The target is a bacterial RNA-binding S4 domain-containing protein.

Target sequence: MNDPLKIIAELKEEFVELYKILKFEGLVESGGMAKQIIADGQVIVNGEVETRKRKKIIAGDKIEYSGQSIDVKGKKVKP

Starting nanobody, numbered sequentially along its chain: QVQLQESGGGLVQAGGSLRLSCAASGIILSFYPMAWYRQTPGKQRERIAIIYPGGNTRYVDSVKGRFTISRDDAKNTMYLQMNSLIPEDTAVYYCNLYLTRGGKSSDFWGRGTQVTVSS

Co-folded model of the target and the binder:
């Protein structure tokens, strides 16, 4: 809830691939590592384990990795 | 069996420095985000610093600029360098590893090490 270490990730485009957001936020050392931790089931997206490394992440999505929360903000995908 | 053990706490005068260590066994620290928490009596533990597998770090505002979290992968040990200590830093400090695998979460803690900062 009030986690002072919560990350707010702001998108510049309509979406970003899951593994890239982990790298851009500095949570992993490489894109390869990001893909590995996703495939291993270590990443939660919107309350569910996500294993698709290139899952498209959009505004409003919530990502969790080893207790670190990321709220995704920015451009919304039009209905 | 995963075990985490803190050391390096003690009594220090305000303005002084301490370095805390968290030695781990049964797990490779560099594969996971690792954190330091602290707790004063009657309050909840608060996470104050975190280090990620890529080496990136984040801190709460109250310790930013004074505390540095780091990791020595060869020794499987995490550190917290605490500089410019103030009495408000007095607390039990804990190292923590939280992991999720396949939807199951595990939360590992050390026993804690007391830091007391006198004025």
């Amino acid at each position: 809830m009030n986690d002072p270490l919560k990350i707010i990730a702001e998108l510049k485009e309509e979406f970003v691939e899951l593994y890239k957001i982990l790298k851009f936020e500095g949570l992993v050392e490489s894109g390869g590592m990001a893909k590995q931790i996703i495939a291993d089931g270590q990443v939660i997206v919107n309350g569910e384990v996500e294993t698709r490394k290139r899952k498209k992440i959009i505004a409003g999505d919530k990502i969790e990795y080893s207790g670190q929360s990321i709220d995704v903000k920015g451009k919304k995908v039009k209905p | 069996q995963v075990q985490l053990q803190e050391s390096g706490g003690g009594l220090v005068q305000a303005g002084g420095s301490l370095r805390l260590s968290c030695a781990a066994s049964g797990i490779i620290l560099s594969f996971y985000p690792m954190a330091w928490y602290r707790q004063t009596p009657g309050k909840q533990r608060e996470r104050i610093a975190i280090i990620y597998p890529g080496g990136n770090t984040r801190y709460v505002d109250s310790v930013k600029g004074r505390f540095t979290i780091s990791r020595d992968d060869a020794k499987n040990t995490m550190y917290l360098q605490m500089n410019s200590l103030i009495p408000e830093d007095t607390a039990v400090y804990y190292c923590n590893l939280y992991l999720t695998r396949g939807g199951k979460s595990s939360d590992f803690w050390g026993r804690g090490t007391q830091v007391t900062v006198s004025s």

All structures here are computer models, and their effects on binding are predicted rather than measured.

Problem: What happens on changing the binder's phenylalanine 31 to asparagine (CDR1), tyrosine 52 to arginine (CDR2) and glycine 102 to methionine (CDR3)?

Solution: The modelled interaction gets weaker, so the start remains the working design. Tyr52 packs against target Leu27 and Gln68 and hydrogen-bonds to the latter, while Gly102 bonds backbone to backbone with target Gly41. The candidate has no reliable placement, leaving the cause open.

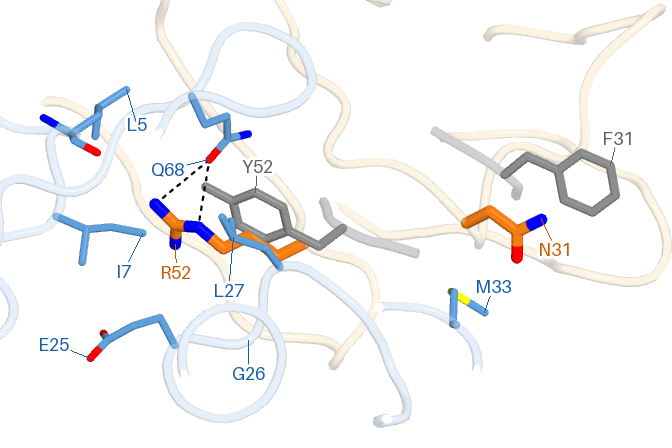
Tyrosine 52 to arginine and phenylalanine 31 to asparagine near target Leu27, Met33 and Gln68, with old side chains gray, new ones orange and target residues blue. Here and below, any dashes link polar atoms that lie close in one sampled model; only those that persist from model to model count as bonds in the text.

Problem: How do tyrosine 52 to phenylalanine, glycine 54 to serine (CDR2) and tyrosine 98 to arginine (CDR3) fare?

Solution: This is expected to be a much stronger binder and becomes the working design. Where glycine only grazes the target, Ser54 hydrogen-bonds to the backbone of target Gly26 and Leu27 and packs against Val28. Arg98 retains contact with target Ser66 and Gly67 and adds a salt bridge to Glu64. These gains may outweigh the bonds lost at binder positions 52 and 102.

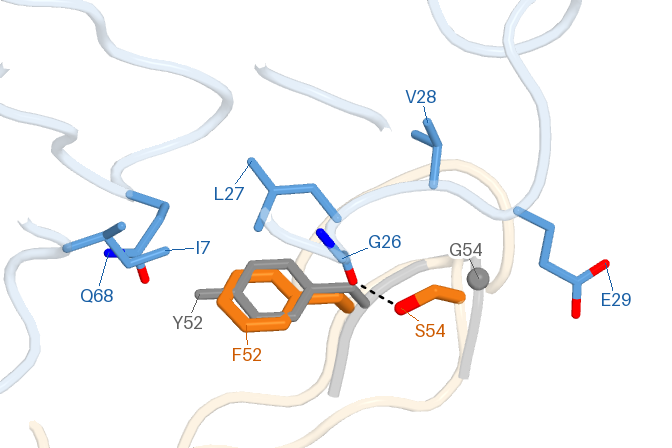
Tyrosine 52 to phenylalanine and glycine 54 to serine beside target Gly26, Leu27, Val28 and Gln68.

Problem: What does proline 53 to isoleucine do in CDR2?

Solution: It is predicted to be very harmful. Ile53 packs against target Tyr65, which proline merely brushes, but binder Phe31 loses its backbone bond to that tyrosine. The branched side chain may disturb the neighbouring loop.

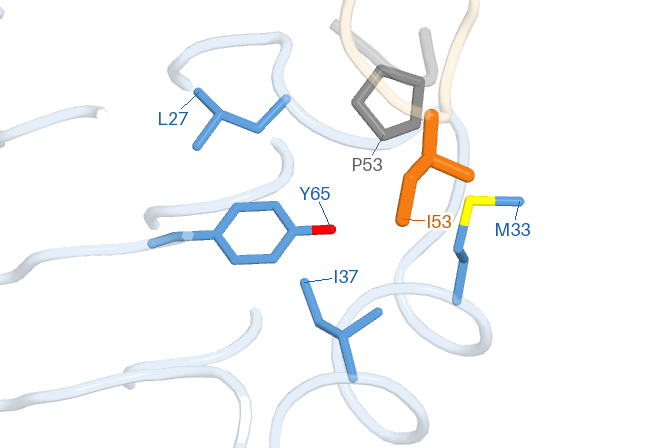
Proline 53 to isoleucine near target Leu27 and Tyr65.

Problem: What follows from proline 33 to aspartate (CDR1), serine 54 to glycine and threonine 100 to tyrosine (CDR3)?

Solution: The modelled interaction gets far weaker. The edits remove Pro33's ring from target Tyr65 and Ser66, strip Ser54's hydroxyl and enlarge a residue whose backbone bonds to target Gln42. With no dependable pose, their effects cannot be separated.

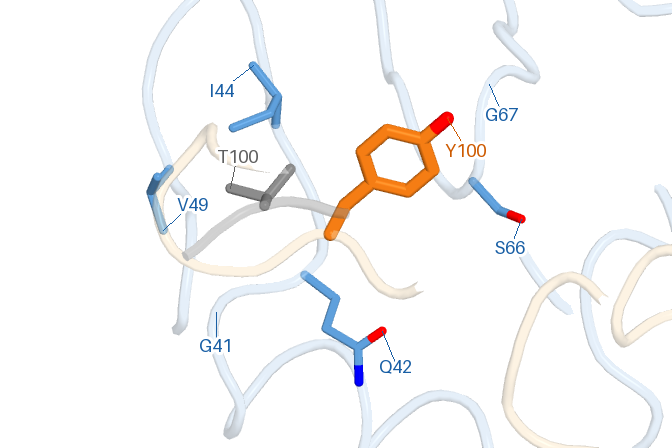
Threonine 100 to tyrosine near target Gln42 and Ile44.

Problem: What about serine 54 to isoleucine with, in CDR3, leucine 99 to threonine and serine 105 to threonine?

Solution: A much weaker binder is expected. Leu99 and Ser105 hardly reach the target, so putting a bulky nonpolar group against the backbone around target Gly26 is the likeliest problem, though the new pose is too uncertain to tell.

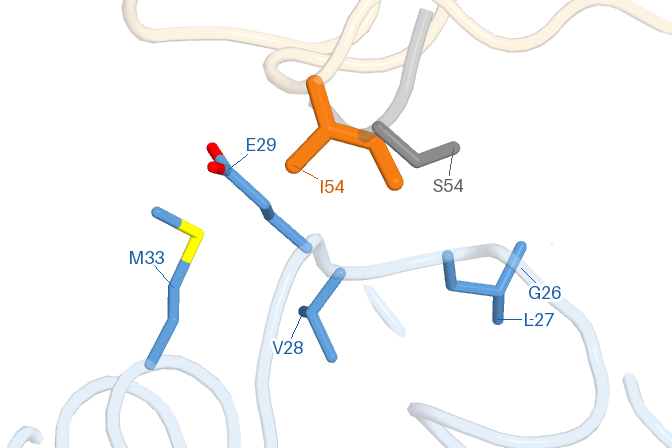
Serine 54 to isoleucine beside target Gly26, Leu27 and Val28.

Problem: How do phenylalanine 31 to serine, proline 33 to isoleucine and serine 54 to alanine compare?

Solution: Together they are predicted to be very harmful. Ser31 makes no lasting contact, and Ala54 rests on target Gly26 without serine's hydrogen bonds. Ile33 adds packing on target Leu27, apparently too little to compensate.

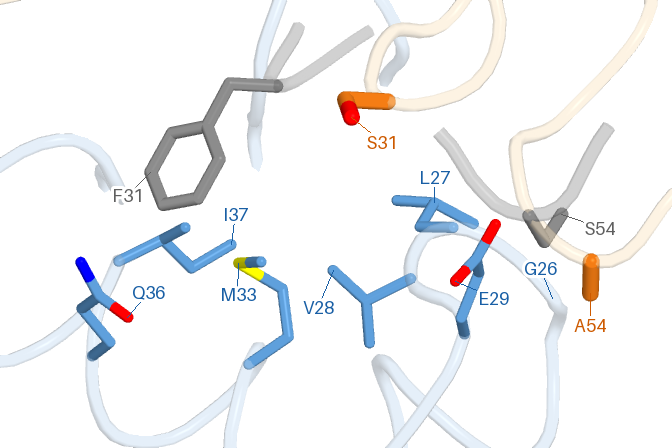
Serine 54 to alanine and phenylalanine 31 to serine near target Gly26, Leu27 and Ile37.

Problem: What comes of proline 33 to threonine, proline 53 to phenylalanine and arginine 98 to threonine?

Solution: The modelled interaction weakens sharply. Arg98's charge beside target Glu64 goes, as do the prolines near target Tyr65, which may hold the binder's loops in shape. No trustworthy pose emerges to test this.

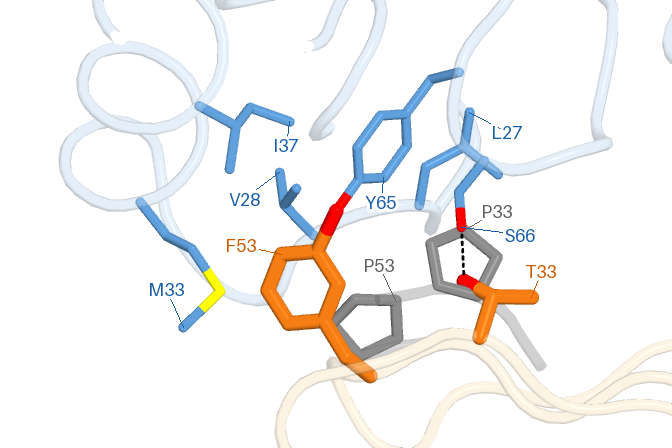
Proline 53 to phenylalanine and proline 33 to threonine near target Leu27, Tyr65 and Ser66.

Problem: What is the effect of phenylalanine 52 to tyrosine?

Solution: It is predicted to be helpful and enters the working design. Either ring packs against target Leu27 and Gln68, but tyrosine's hydroxyl restores the hydrogen bond to Gln68, the probable source of the gain.

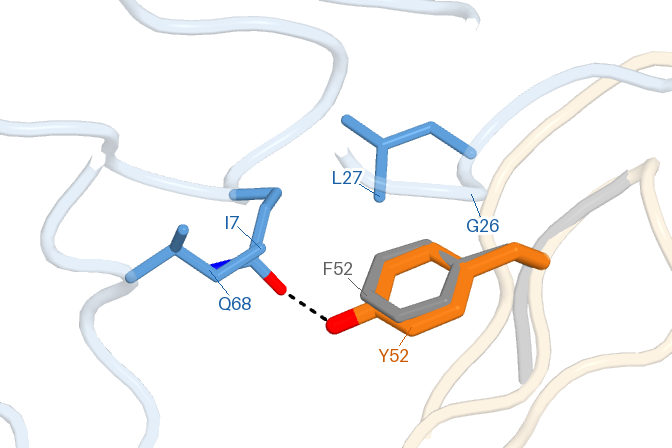
Phenylalanine 52 to tyrosine beside target Leu27 and Gln68.

Problem: How do phenylalanine 31 to threonine, threonine 57 to alanine (CDR2) and arginine 98 to lysine perform?

Solution: The modelled interaction gets stronger, and all three edits join the working design. Thr31 keeps the backbone bond to target Tyr65, packs against Ile37 and hydrogen-bonds to Gln42 through both backbone and side chain. Position 57 has no stable contact either way. Lys98 holds target Ser66 and Gly67 without the salt bridge, making Thr31 the plausible, but not isolated, contributor.

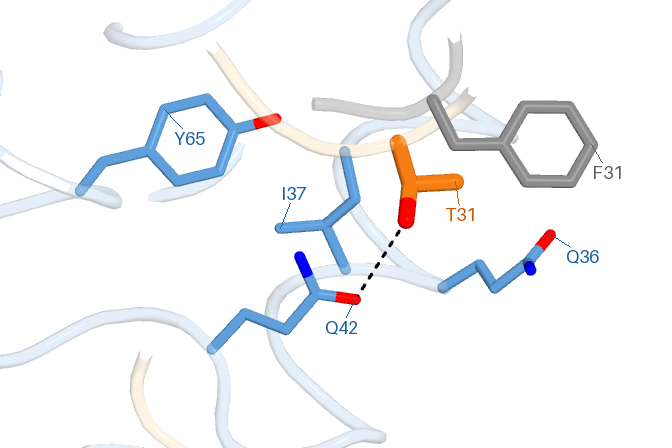
Phenylalanine 31 to threonine among target Ile37, Gln42 and Tyr65.

Problem: What does threonine 31 to glycine do?

Solution: A weaker binder is expected. Gly31 keeps the bond to target Tyr65 but loses Ile37 and Gln42, and binder Tyr32 and Thr100 lose packing too. Threonine's methyl and hydroxyl seem to suit this partly nonpolar, partly polar patch.

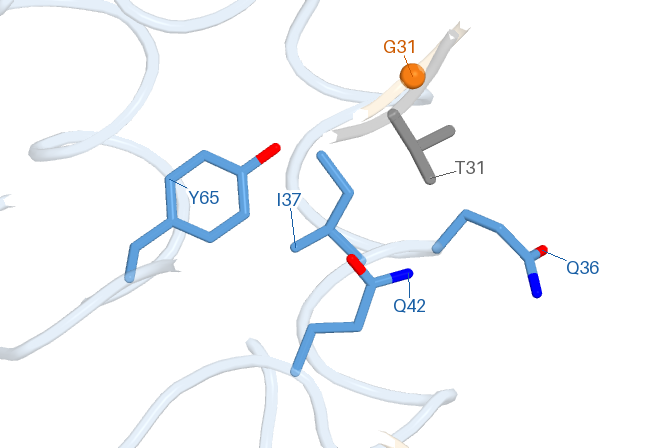
Threonine 31 to glycine among target Ile37, Gln42 and Tyr65.

Problem: What results from proline 33 to methionine, tyrosine 52 to leucine and lysine 98 to isoleucine?

Solution: The combination is predicted to be very harmful. Met33 leaves target Tyr65, and Leu52 trades target Leu27 and Gln68 for Gly26. Ile98 preserves lysine's contacts, but binder Thr31 lets go of target Ile37 and Gln42, suggesting a shifted fit.

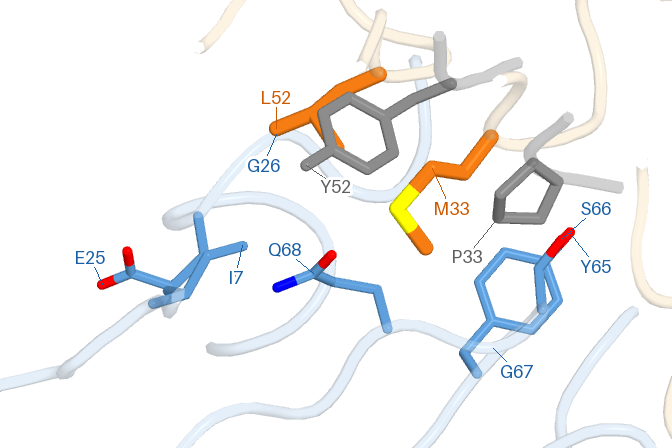
Tyrosine 52 to leucine and proline 33 to methionine near target Gly26, Tyr65 and Gln68.

Problem: How does threonine 31 to asparagine fare with, in CDR2, asparagine 56 to phenylalanine and arginine 58 to leucine?

Solution: The modelled interaction gets much weaker. Asn31 retains only the bond to target Tyr65. Phe56 swaps a hydrogen bond to target Gly26 for packing on Leu27, and Leu58 reaches target Leu5 as well as Ile7. Binder Tyr52 also loses its bond to target Gln68. The added packing seems a poor substitute for these polar links.

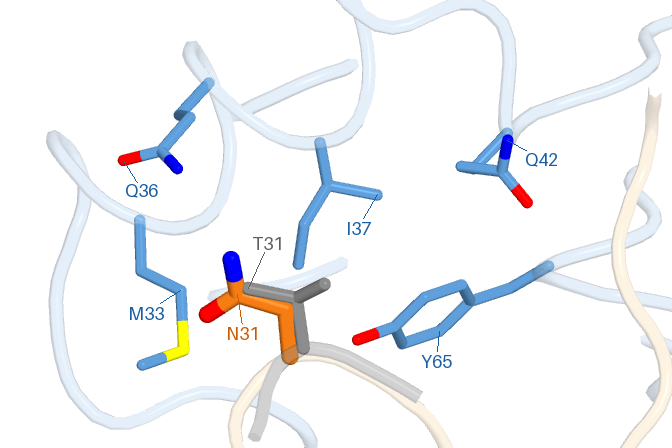
Threonine 31 to asparagine near target Ile37, Gln42 and Tyr65.

Problem: What happens with tyrosine 52 to phenylalanine, serine 54 to glycine and arginine 58 to lysine?

Solution: This is expected to be a far weaker binder. Lys58 still lies against target Ile7, but Phe52 cannot bond to target Gln68, and Gly54 releases the target loop from Gly26 to Val28. Losing both hydroxyls probably explains the drop.

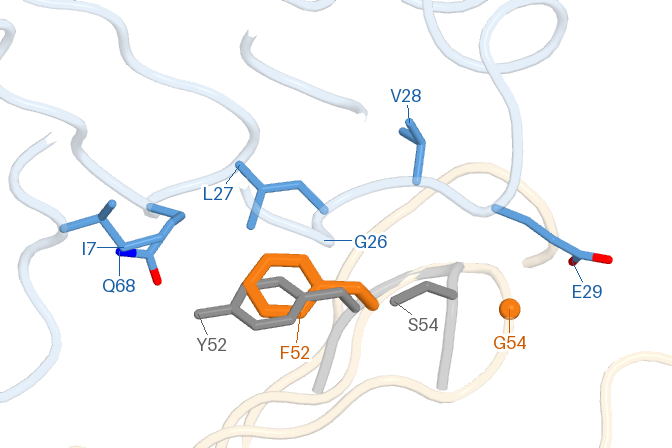
Tyrosine 52 to phenylalanine and serine 54 to glycine beside target Gly26, Val28 and Gln68.

Problem: What about isoleucine 50 to threonine, proline 53 to asparagine and asparagine 56 to methionine, all in CDR2?

Solution: They are predicted to be very harmful together. Position 50 stays peripheral, Asn53 exchanges packing on target Tyr65 for a backbone bond to Leu27, and Met56 touches target Gly26 without bonding to it. Binder Thr31 again loses target Ile37 and Gln42, hinting that CDR2 helps seat CDR1.

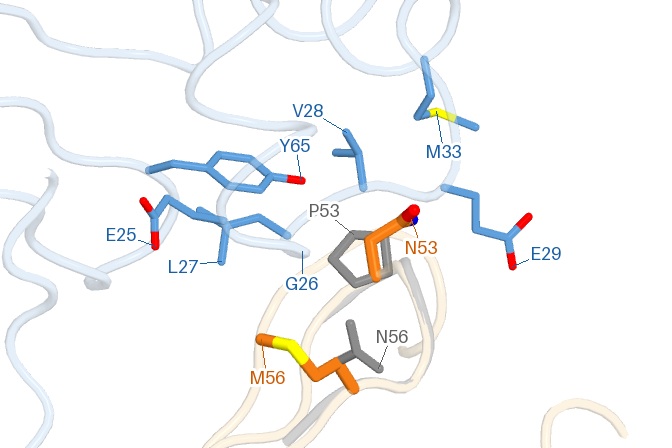
Proline 53 to asparagine and asparagine 56 to methionine near target Gly26, Leu27 and Tyr65.

Problem: What does arginine 58 to phenylalanine do?

Solution: The modelled interaction gets far weaker. Phe58 leaves target Ile7 and only skims Leu5. In the binder's framework, Arg47 loses its bond to target Gly67 and Val60 its packing on target Pro4. A rigid ring may fit poorly where a flexible chain lies comfortably.

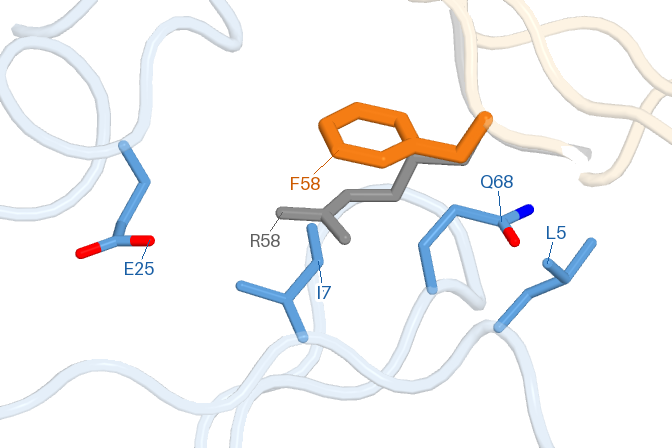
Arginine 58 to phenylalanine near target Leu5 and Ile7.

Problem: How do tyrosine 32 to lysine (CDR1), isoleucine 50 to tyrosine and tyrosine 52 to glutamate fare?

Solution: A much weaker binder is expected. Charges replace the rings that pack against target Gln42, Leu27 and Gln68, and position 50 grows. The candidate cannot be placed reliably, so the cause is unresolved.

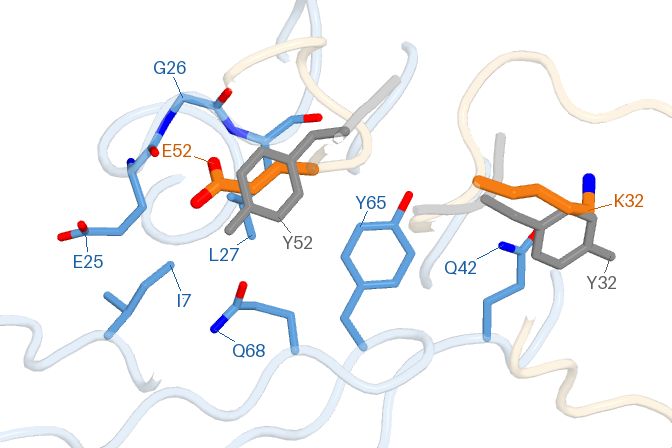
Tyrosine 32 to lysine and tyrosine 52 to glutamate, laid onto the working design's pose, near target Leu27, Gln42 and Gln68.

The best design overall carries phenylalanine 31 to threonine, glycine 54 to serine, threonine 57 to alanine and tyrosine 98 to lysine. It has a confidently modelled interface and is expected to be a much stronger binder than the start.

Final sequence: QVQLQESGGGLVQAGGSLRLSCAASGIILSTYPMAWYRQTPGKQRERIAIIYPSGNARYVDSVKGRFTISRDDAKNTMYLQMNSLIPEDTAVYYCNLKLTRGGKSSDFWGRGTQVTVSS

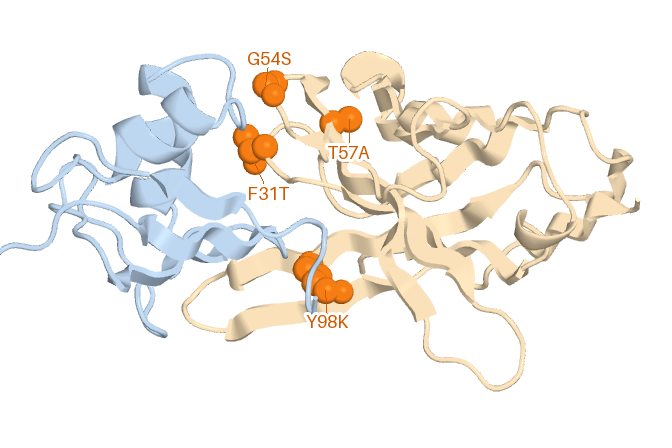
The final complex, with the target pale blue, the binder pale orange and side chains that differ from the start as orange spheres.

Against this target, the predictions favor side chains that both pack and hydrogen-bond: binder Thr31 at target Ile37 and Gln42, and binder Tyr52 at target Leu27 and Gln68. Small polar residues, Ser54 and Asn56, appear to suit the backbone around target Gly26.

They also favor keeping the binder's Pro33 and Pro53 against target Tyr65, Arg58 along target Ile7, and Lys98 or Arg98 at target Ser66 and Gly67. Framework Arg47, salt-bridged to target Asp3, and Val60 contribute contacts but are never edited. Avoid glycine at 31, isoleucine at 53, phenylalanine at 58, and trading hydrogen bonds for nonpolar bulk.